# Shaping a nanobody against Deinococcus acyl-CoA-binding protein

Target, the acyl-CoA-binding protein from Deinococcus: MTSDIQAAFVRAQQDAQTLSKKPSNDVMLRLYALYKQGSGGDAGTERPGGFDFVGAAKYDAWDALRGKSTEDAQREYIELVRSLQAGS

Starting nanobody: QVQLAETGGGLVQPGGARTLSCAASESLDKFAYMGWYRQAPGKPRELVAEIGSEGETNYGDSLKGRFTISRDNAANTVNLQMNNLAPEDTALYYCNAADKDLPLTLEYWGQGTQVTVSS

Here is the predicted structure of the unmutated complex.
């Protein structure tokens, strides 16, 4: 909602690309889902046909956050990235 | 460095049609997916359409069958055909793309192109 949250969200995305240790698959899907929800809100309501396994998992993770506000998703994304920087 | 350039915005009559194009500075084969988002003043950015590398599509709910996303590999563009436009479609439309080769999604964003629907 404020420019501070938006700036932190952008910085967190950049920081996520430079993590020294690769997060688990579950954490990577959560990072993806929170980023998408924070960037553009809910996924489309129809699960598209023709997904490969990776695309399907990404869609399902994003869709699981349906209804979460973009601001809340941004905050959760920022916190998750920061915890990975601190504990990885 | 990937650059995305949106074109096709402008003033459109209600009920009209318009095609937006997003030109990428690299081959579309680099991307896992590309998409279009929009942001009206005072509102959060929202998904319009997304197309994956195998042609799978994902559309925002508010757009139910009026908008079509497609790829043109020869032109190195992703296009958004918009039909039956209404004033509520007025927004800044952004193209994005996601890198194929990263375990964490890195997305590139264009600067946006304005679509204004008014009589």
């Amino acid at each position: 909602m404020t420019s501070d949250i938006q700036a932190a969200f952008v910085r967190a995305q950049q920081d996520a690309q430079t993590l020294s240790k690769k997060p688990s698959n579950d954490v990577m899907l959560r990072l993806y889902a929170l980023y998408k929800q924070g960037s553009g809100g809910d996924a489309g309501t129809e699960r598209p046909g023709g997904f490969d396994f990776v695309g399907a998992a990404k869609y399902d993770a994003w869709d699981a956050l349906r209804g979460k506000s973009t601001e809340d998703a941004q905050r959760e994304y920022i916190e998750l990235v920061r915890s990975l920087q601190a504990g990885s | 460095q990937v650059q995305l350039a949106e074109t096709g915005g402008g003033l459109v009559q209600p009920g009209g049609a318009r095609t937006l194009s997003c030109a990428a500075s690299e081959s579309l084969d680099k991307f896992a997916y590309m998409g279009w988002y929009r942001q009206a003043p005072g509102k959060p950015r929202e998904l319009v359409a997304e197309i994956g590398s195998e042609g799978e599509t994902n559309y925002g709910d508010s757009l139910k069958g009026r908008f079509t996303i497609s790829r043109d590999n020869a032109a190195n563009t992703v296009n958004l055909q918009m039909n039956n436009l209404a004033p509520e479609d007025t927004a800044l439309y952004y193209c994005n793309a996601a890198d194929k080769d990263l375990p964490l999604t890195l997305e590139y964003w264009g600067q946006g192109t304005q679509v204004t629907v008014s009589s």

The site on the target combined a helical face, bearing Met28, Tyr32, Tyr35, Lys36, Lys58, Tyr59 and Trp62, with a glycine-rich loop running from Gly40 to Asp52. At the start, the binder's CDR3 lay against the helices, its Glu50 and Glu107 formed salt bridges with target Lys36, and framework and CDR2 residues hydrogen-bonded to the loop's backbone.

Every verdict on binding here came from a prediction, and the structures too were computed rather than measured.

## 1. E107D

The substitution E107D made a far better predicted binder than the starting design. In CDR3, Glu107 had rested against target Tyr35 and paired with Lys36. Asp107 kept those interactions, added a hydrogen bond to target Tyr32 and a backbone hydrogen bond with Tyr35, and nestled against Tyr32 and Lys36.

The shorter acid probably drew CDR3 closer to this helix. The pose also shifted, so the gain may not have been purely local: binder Tyr33 now hydrogen-bonded to target Tyr32, and binder Glu50 traded its salt bridge for a hydrogen bond to target Tyr59. This variant became the current lead.

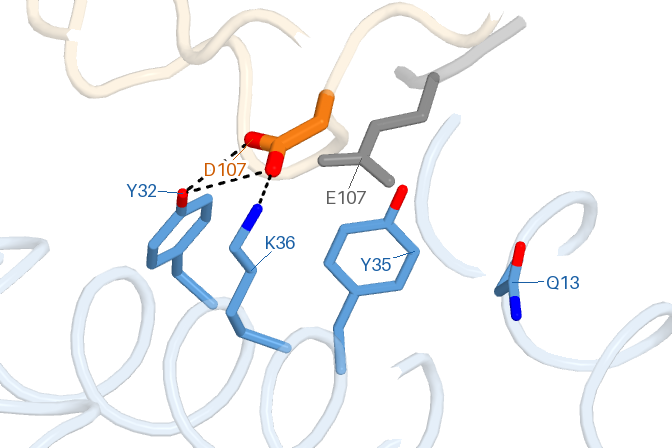
E107D beside target Tyr32, Tyr35 and Lys36, with the old side chain in gray, the new one in orange and target residues in blue. Each close-up shows one of several predicted models, with close polar atoms joined by dashes; the description keeps to bonds found in a majority of the models.

## 2. L106V

Predicted affinity decreased with L106V, and the current lead stayed. Leu106 in CDR3 had reached target Gln13, Gln17 and Tyr35, whereas the shorter valine missed Gln17. Binder Thr105 gained contact with target Tyr32. These small changes did not clearly explain the decline.

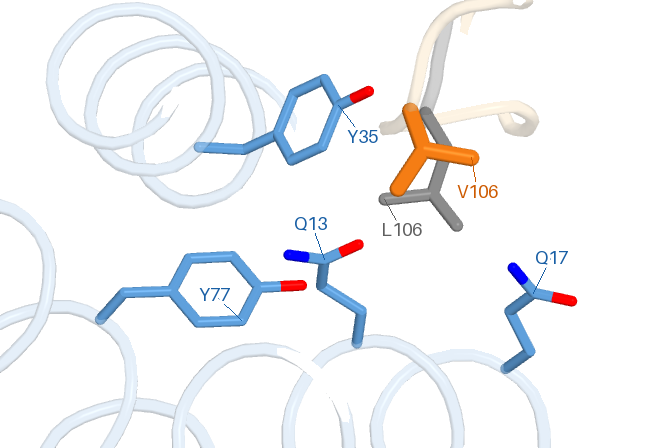
L106V with target Gln13, Gln17 and Tyr35.

## 3. L104W

L104W was predicted to be harmful and was dropped. In the current lead, this CDR3 leucine made a backbone hydrogen bond with target Lys58. Tryptophan instead lay against target Leu19, Lys22, Pro23 and Met28. Binder Asp101 also lost its backbone bond with Lys58, and binder Leu102 left target Asn25 and Met28. The large ring apparently found its own patch at the expense of the surrounding loop's fit.

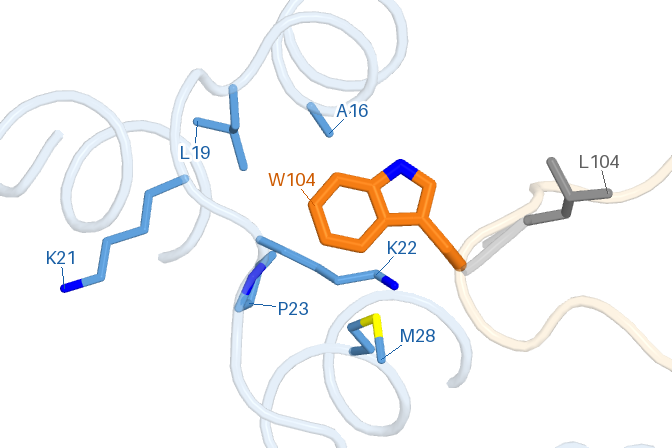
L104W with target Leu19, Lys22, Pro23 and Met28.

## 4. E56T

With E56T, predicted binding was about unchanged. Glu56 in CDR2 had touched target Gly49 and hydrogen-bonded to its backbone. Threonine gave up the bond but sat against both Pro48 and Gly49, plausibly an even trade. The substitution was not carried forward.

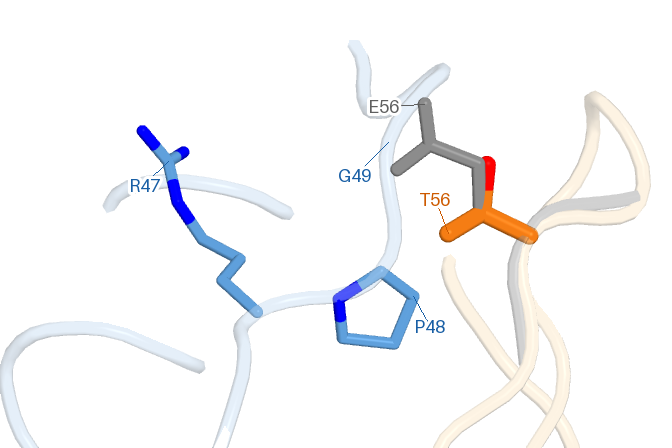
E56T with target Arg47, Pro48 and Gly49.

## 5. Y33W, N96Y and T105N

Together, Y33W, N96Y and T105N produced a far poorer predicted binder. In the current lead, CDR1's Tyr33 hydrogen-bonded to target Tyr32 and leaned on Tyr59 and Trp62. In CDR3, Asn96 hydrogen-bonded to target Lys36 and Thr105 touched target Met28.

The variant could not be placed reliably on the target, leaving no new contacts to read. Larger aromatics may have crowded the middle of the interface, but no single substitution could be blamed, and none was kept.

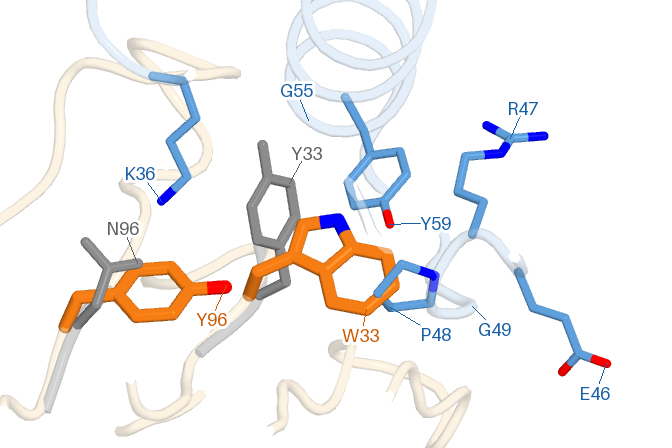
Y33W and N96Y, with the variant laid onto the earlier design's pose, near target Lys36, Pro48 and Tyr59.

## 6. Y33V

The Y33V variant was predicted to bind worse and was set aside. Valine touched only target Phe51, giving up the tyrosine's hydrogen bond to Tyr32 and its contacts with Tyr59 and Trp62. Binder Glu50 also lost hold of target Tyr59, although a salt bridge appeared between binder Lys64 and target Glu46. A small aliphatic side chain probably could not span this aromatic patch, and it had no hydroxyl to offer.

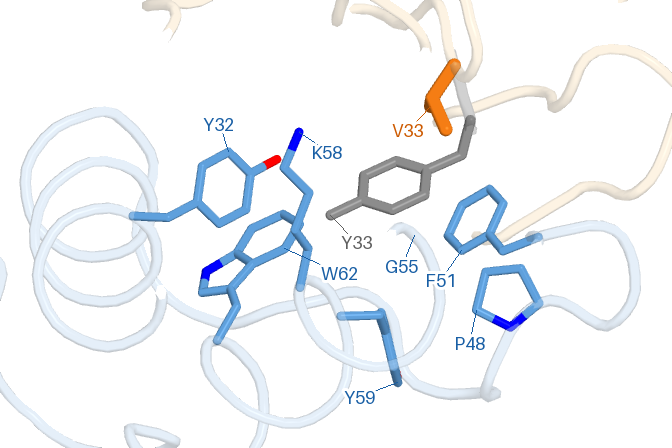
Y33V among target Tyr32, Phe51, Tyr59 and Trp62.

## 7. T105W

T105W was expected to hurt badly, so the current lead kept its threonine. That CDR3 residue had touched target Met28, while tryptophan spread over Ala16, Pro23, Met28 and Leu31. Meanwhile, binder Asp107 lost its close packing against target Lys36. The bulk may have disturbed the seating of CDR3, in which case covering more surface was poor compensation.

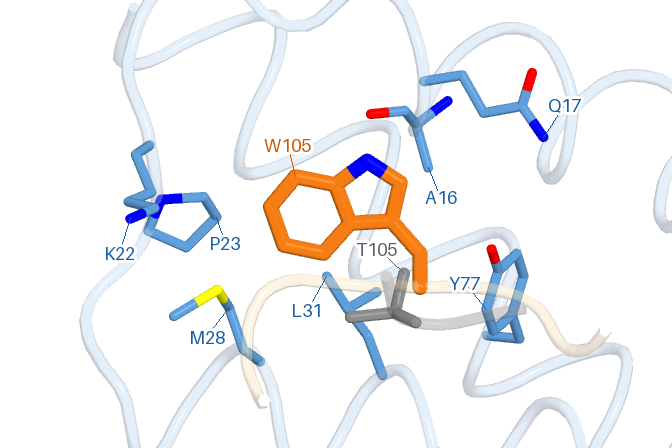
T105W with target Ala16, Pro23, Met28 and Leu31.

## 8. L106T

L106T was predicted to be harmless, though no improvement, and was not adopted. Threonine retained target Tyr35 but lost Gln13 and Gln17. Since valine had kept more of these contacts and fared worse, losing Gln17 could hardly explain trial 2 by itself. The contacts did not account for the difference between these similarly shaped residues.

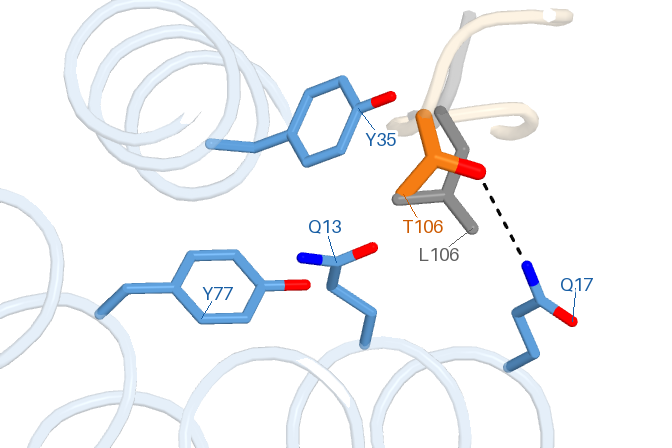
L106T with target Gln13, Gln17 and Tyr35.

## 9. Y59N

Predicted affinity increased with Y59N in the binder's CDR2. The binder's Tyr59 had only grazed target Gly44 and Thr45, and asparagine merely brushed Pro48.

The benefit was probably indirect. Binder Glu50 gained a hydrogen bond to the backbone of target Gly44, binder Leu47 met target Ala43, and binder Pro103 met target Leu29, although binder Asn58 let go of target Gly44 and Glu46. The current lead now carried E107D and Y59N.

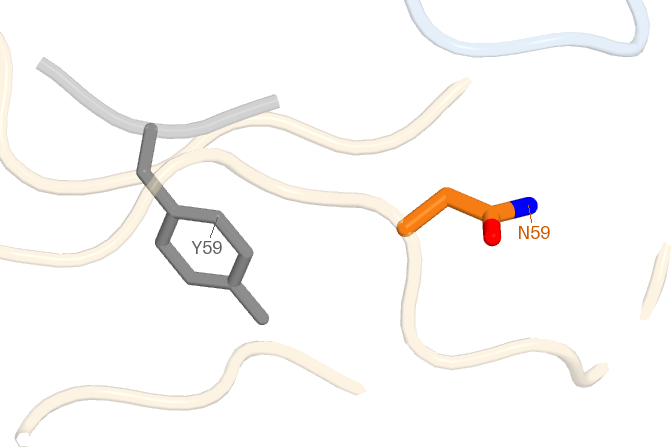
Y59N, with the old binder laid onto the new pose and no target residue close enough to be drawn.

## 10. A32Q

A32Q was predicted to be very harmful and was not kept. Ala32 in CDR1 had sat at the fringe of target Phe51, Asp52 and Gly55. Glutamine pressed against Gly55, the pose shifted, and binder Tyr33 lost its contacts with target Phe51, Tyr59 and Trp62. Binder Asn58 gained some hold on the target loop, but the loss of aromatic packing likely mattered more.

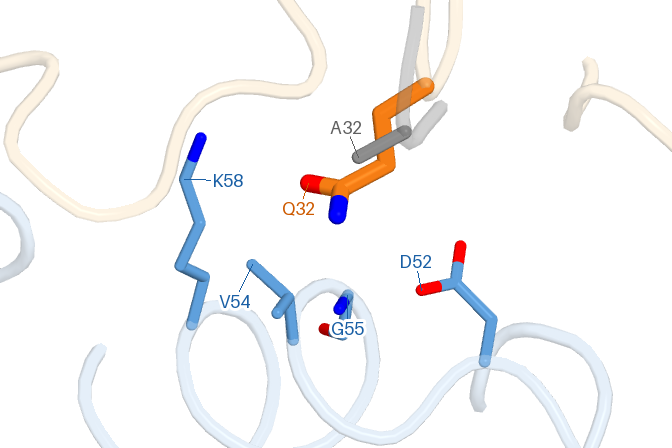
A32Q with target Asp52, Val54, Gly55 and Lys58.

## 11. G52A, K100R and L102A

Combining G52A, K100R and L102A sharply decreased predicted affinity, leaving the current lead unchanged. In CDR3, Arg100 added a salt bridge to target Asp52, which lysine had simply touched, and position 102 made only faint contacts before and after. In CDR2, Gly52 had skimmed target Pro48 through Phe51, while alanine skimmed just Pro48 and Gly49.

Binder Glu50 lost its bond to target Gly44, and binder Leu47 left target Ala43. An added methyl beside the target loop or the removal of leucine's bulk could have been responsible, but the trial did not separate the substitutions.

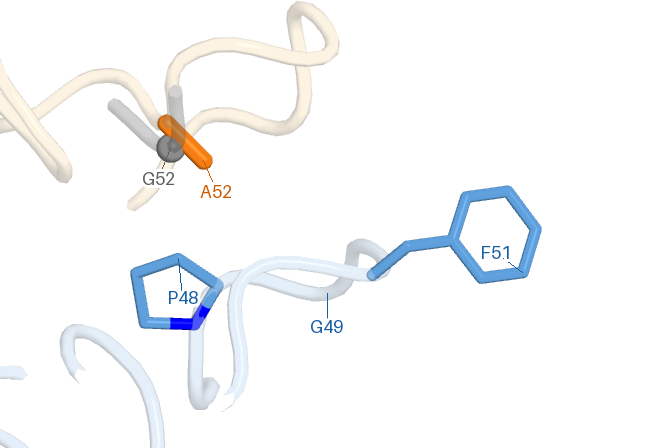
G52A with target Pro48, Gly49 and Phe51.

## 12. G52H

On its own, G52H gave a poorer predicted binder and was discarded. Where glycine had lain lightly along the target loop, histidine found no stable partner. Binder Tyr33 lost target Phe51, and binder Glu50 lost target Gly44 and Pro48. This suggested that having no side chain at position 52 let the neighbors approach the loop.

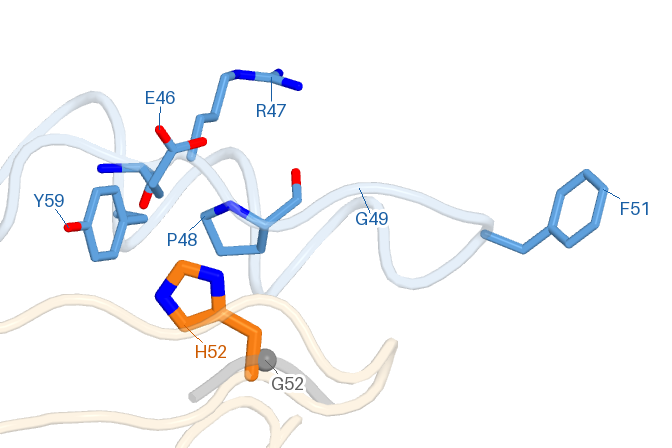
G52H with target Pro48, Gly49, Phe51 and Tyr59.

## 13. D107Y

With D107Y, the nanobody was predicted to bind far worse, so aspartate stayed. Asp107 had tied CDR3 to target Tyr32, Tyr35 and Lys36, and the tyrosine variant yielded no trustworthy bound arrangement. Removing the charge that paired with Lys36, while putting a ring where even glutamate had done much less well, probably undid this anchor.

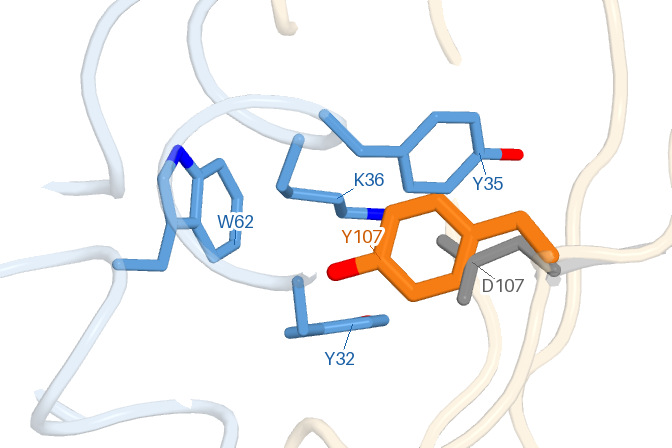
D107Y, with the variant laid onto the earlier design's pose, near target Tyr32, Tyr35, Lys36 and Trp62.

## 14. A32Q, E54D and L106V

As a set, A32Q, E54D and L106V were predicted to be helpful, and all entered the current lead. Unlike the loosely engaged alanine, Gln32 hydrogen-bonded to the backbone of target Gly50 and lay against Phe51 and Gly55. In CDR2, Glu54 had only rested on target Gly50, whereas Asp54 also bonded to its backbone and touched Gly49. Val106 added target Gln13 to the Tyr35 contact that leucine had at this stage. Elsewhere, binder Pro44 gained target Thr70, while binder Glu50 lost its bond to target Gly44.

A32Q and L106V had each been predicted to hurt alone, so context evidently mattered. Asp54 may have held the target loop where Gln32 could use it, but E54D was never tried alone and could not be given the credit.

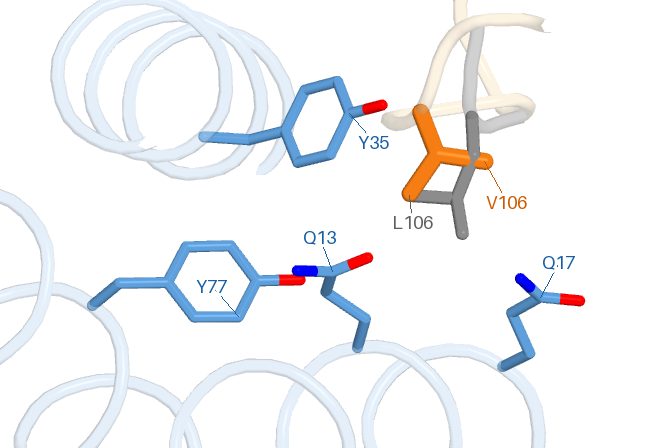
L106V with target Gln13, Gln17, Tyr35 and Tyr77.

## 15. L104W

Tried on the new current lead, L104W caused a large decrease in predicted affinity and was rejected. Tryptophan again exchanged the backbone bond with target Lys58 for contacts with Leu19, Lys22, Pro23 and Met28, and binder Leu102 again left target Asn25 and Met28. Binder Gln32 also switched its hydrogen bond from target Gly50 to Asp52. The repeated pattern supported the idea that bulk here unseated CDR3.

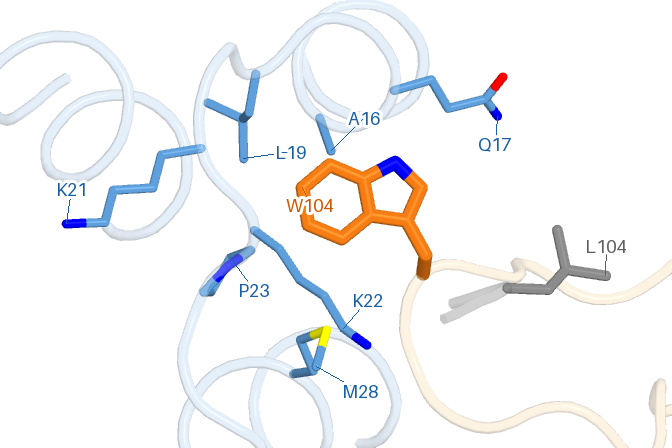
L104W near target Leu19, Lys22, Pro23 and Met28.

## 16. G52H

In this background, G52H was expected to hurt severely, and glycine was retained. Histidine again made no lasting contact where glycine had skirted target Pro48 and Gly49. This time the pose shifted: binder Gln32 left target Gly50, Phe51 and Gly55 for Lys58, and binder Tyr33 picked up target Lys36. The added side chain likely pushed this part of the binder off the target loop.

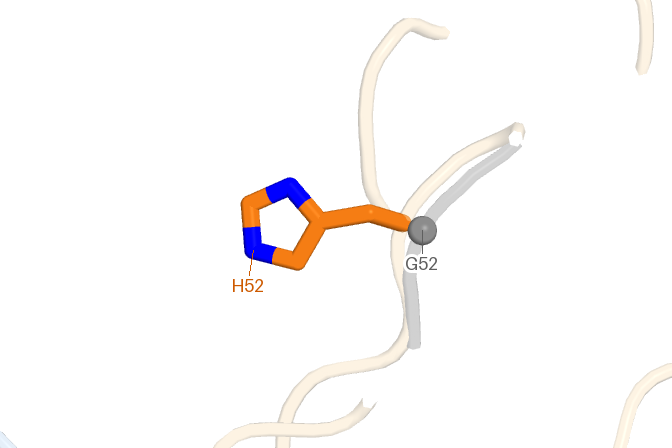
G52H, with the old binder laid onto the new pose and no target residue near enough to be drawn.

## The final design and what the target wants

The best design came from trial 14 and carried A32Q, E54D, Y59N, L106V and E107D. It was predicted to bind far better than the start, with a confidently modelled interface.

Final nanobody: QVQLAETGGGLVQPGGARTLSCAASESLDKFQYMGWYRQAPGKPRELVAEIGSDGETNNGDSLKGRFTISRDNAANTVNLQMNNLAPEDTALYYCNAADKDLPLTVDYWGQGTQVTVSS

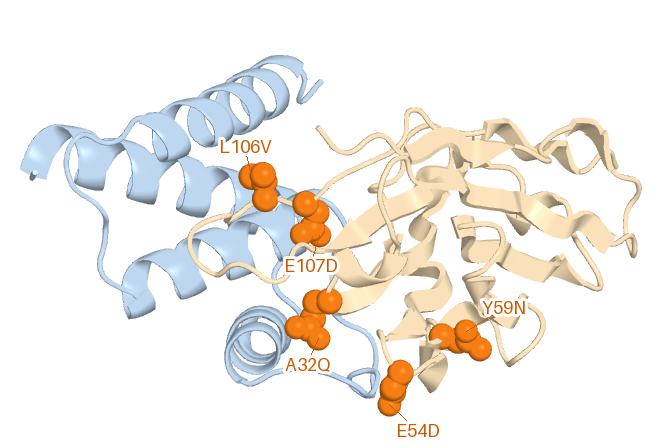
The whole final complex, with the target in pale blue, the binder in pale orange and side chains that differ from the start as orange spheres.

Above all, the predictions favored a short acid at binder position 107, fitted against target Tyr32, Tyr35 and Lys36. Binder Tyr37, Asn96 and Trp109 added hydrogen bonds around that patch. They also favored tyrosine at binder position 33, with its hydroxyl toward target Tyr32 and its ring among Phe51, Tyr59 and Trp62.

Along the target's glycine-rich loop, the favored design used polar side chains to meet exposed backbone: binder Gln32, Ser53 and Asp54 at target Gly50, and binder Asn58 at target Glu46. Gln32 was favored only in company with Asp54 and Val106. Glycine was preferred at binder position 52 and asparagine over tyrosine at 59, while 56 and 106 tolerated threonine.

The predictions argued against tryptophan at binder positions 104 and 105, histidine at 52, tyrosine at 107 and valine at 33. They favored leaving CDR3 with Leu102 and Thr105 against target Met28 and its backbone bonded to target Lys58, even when a larger side chain could have touched more of the target.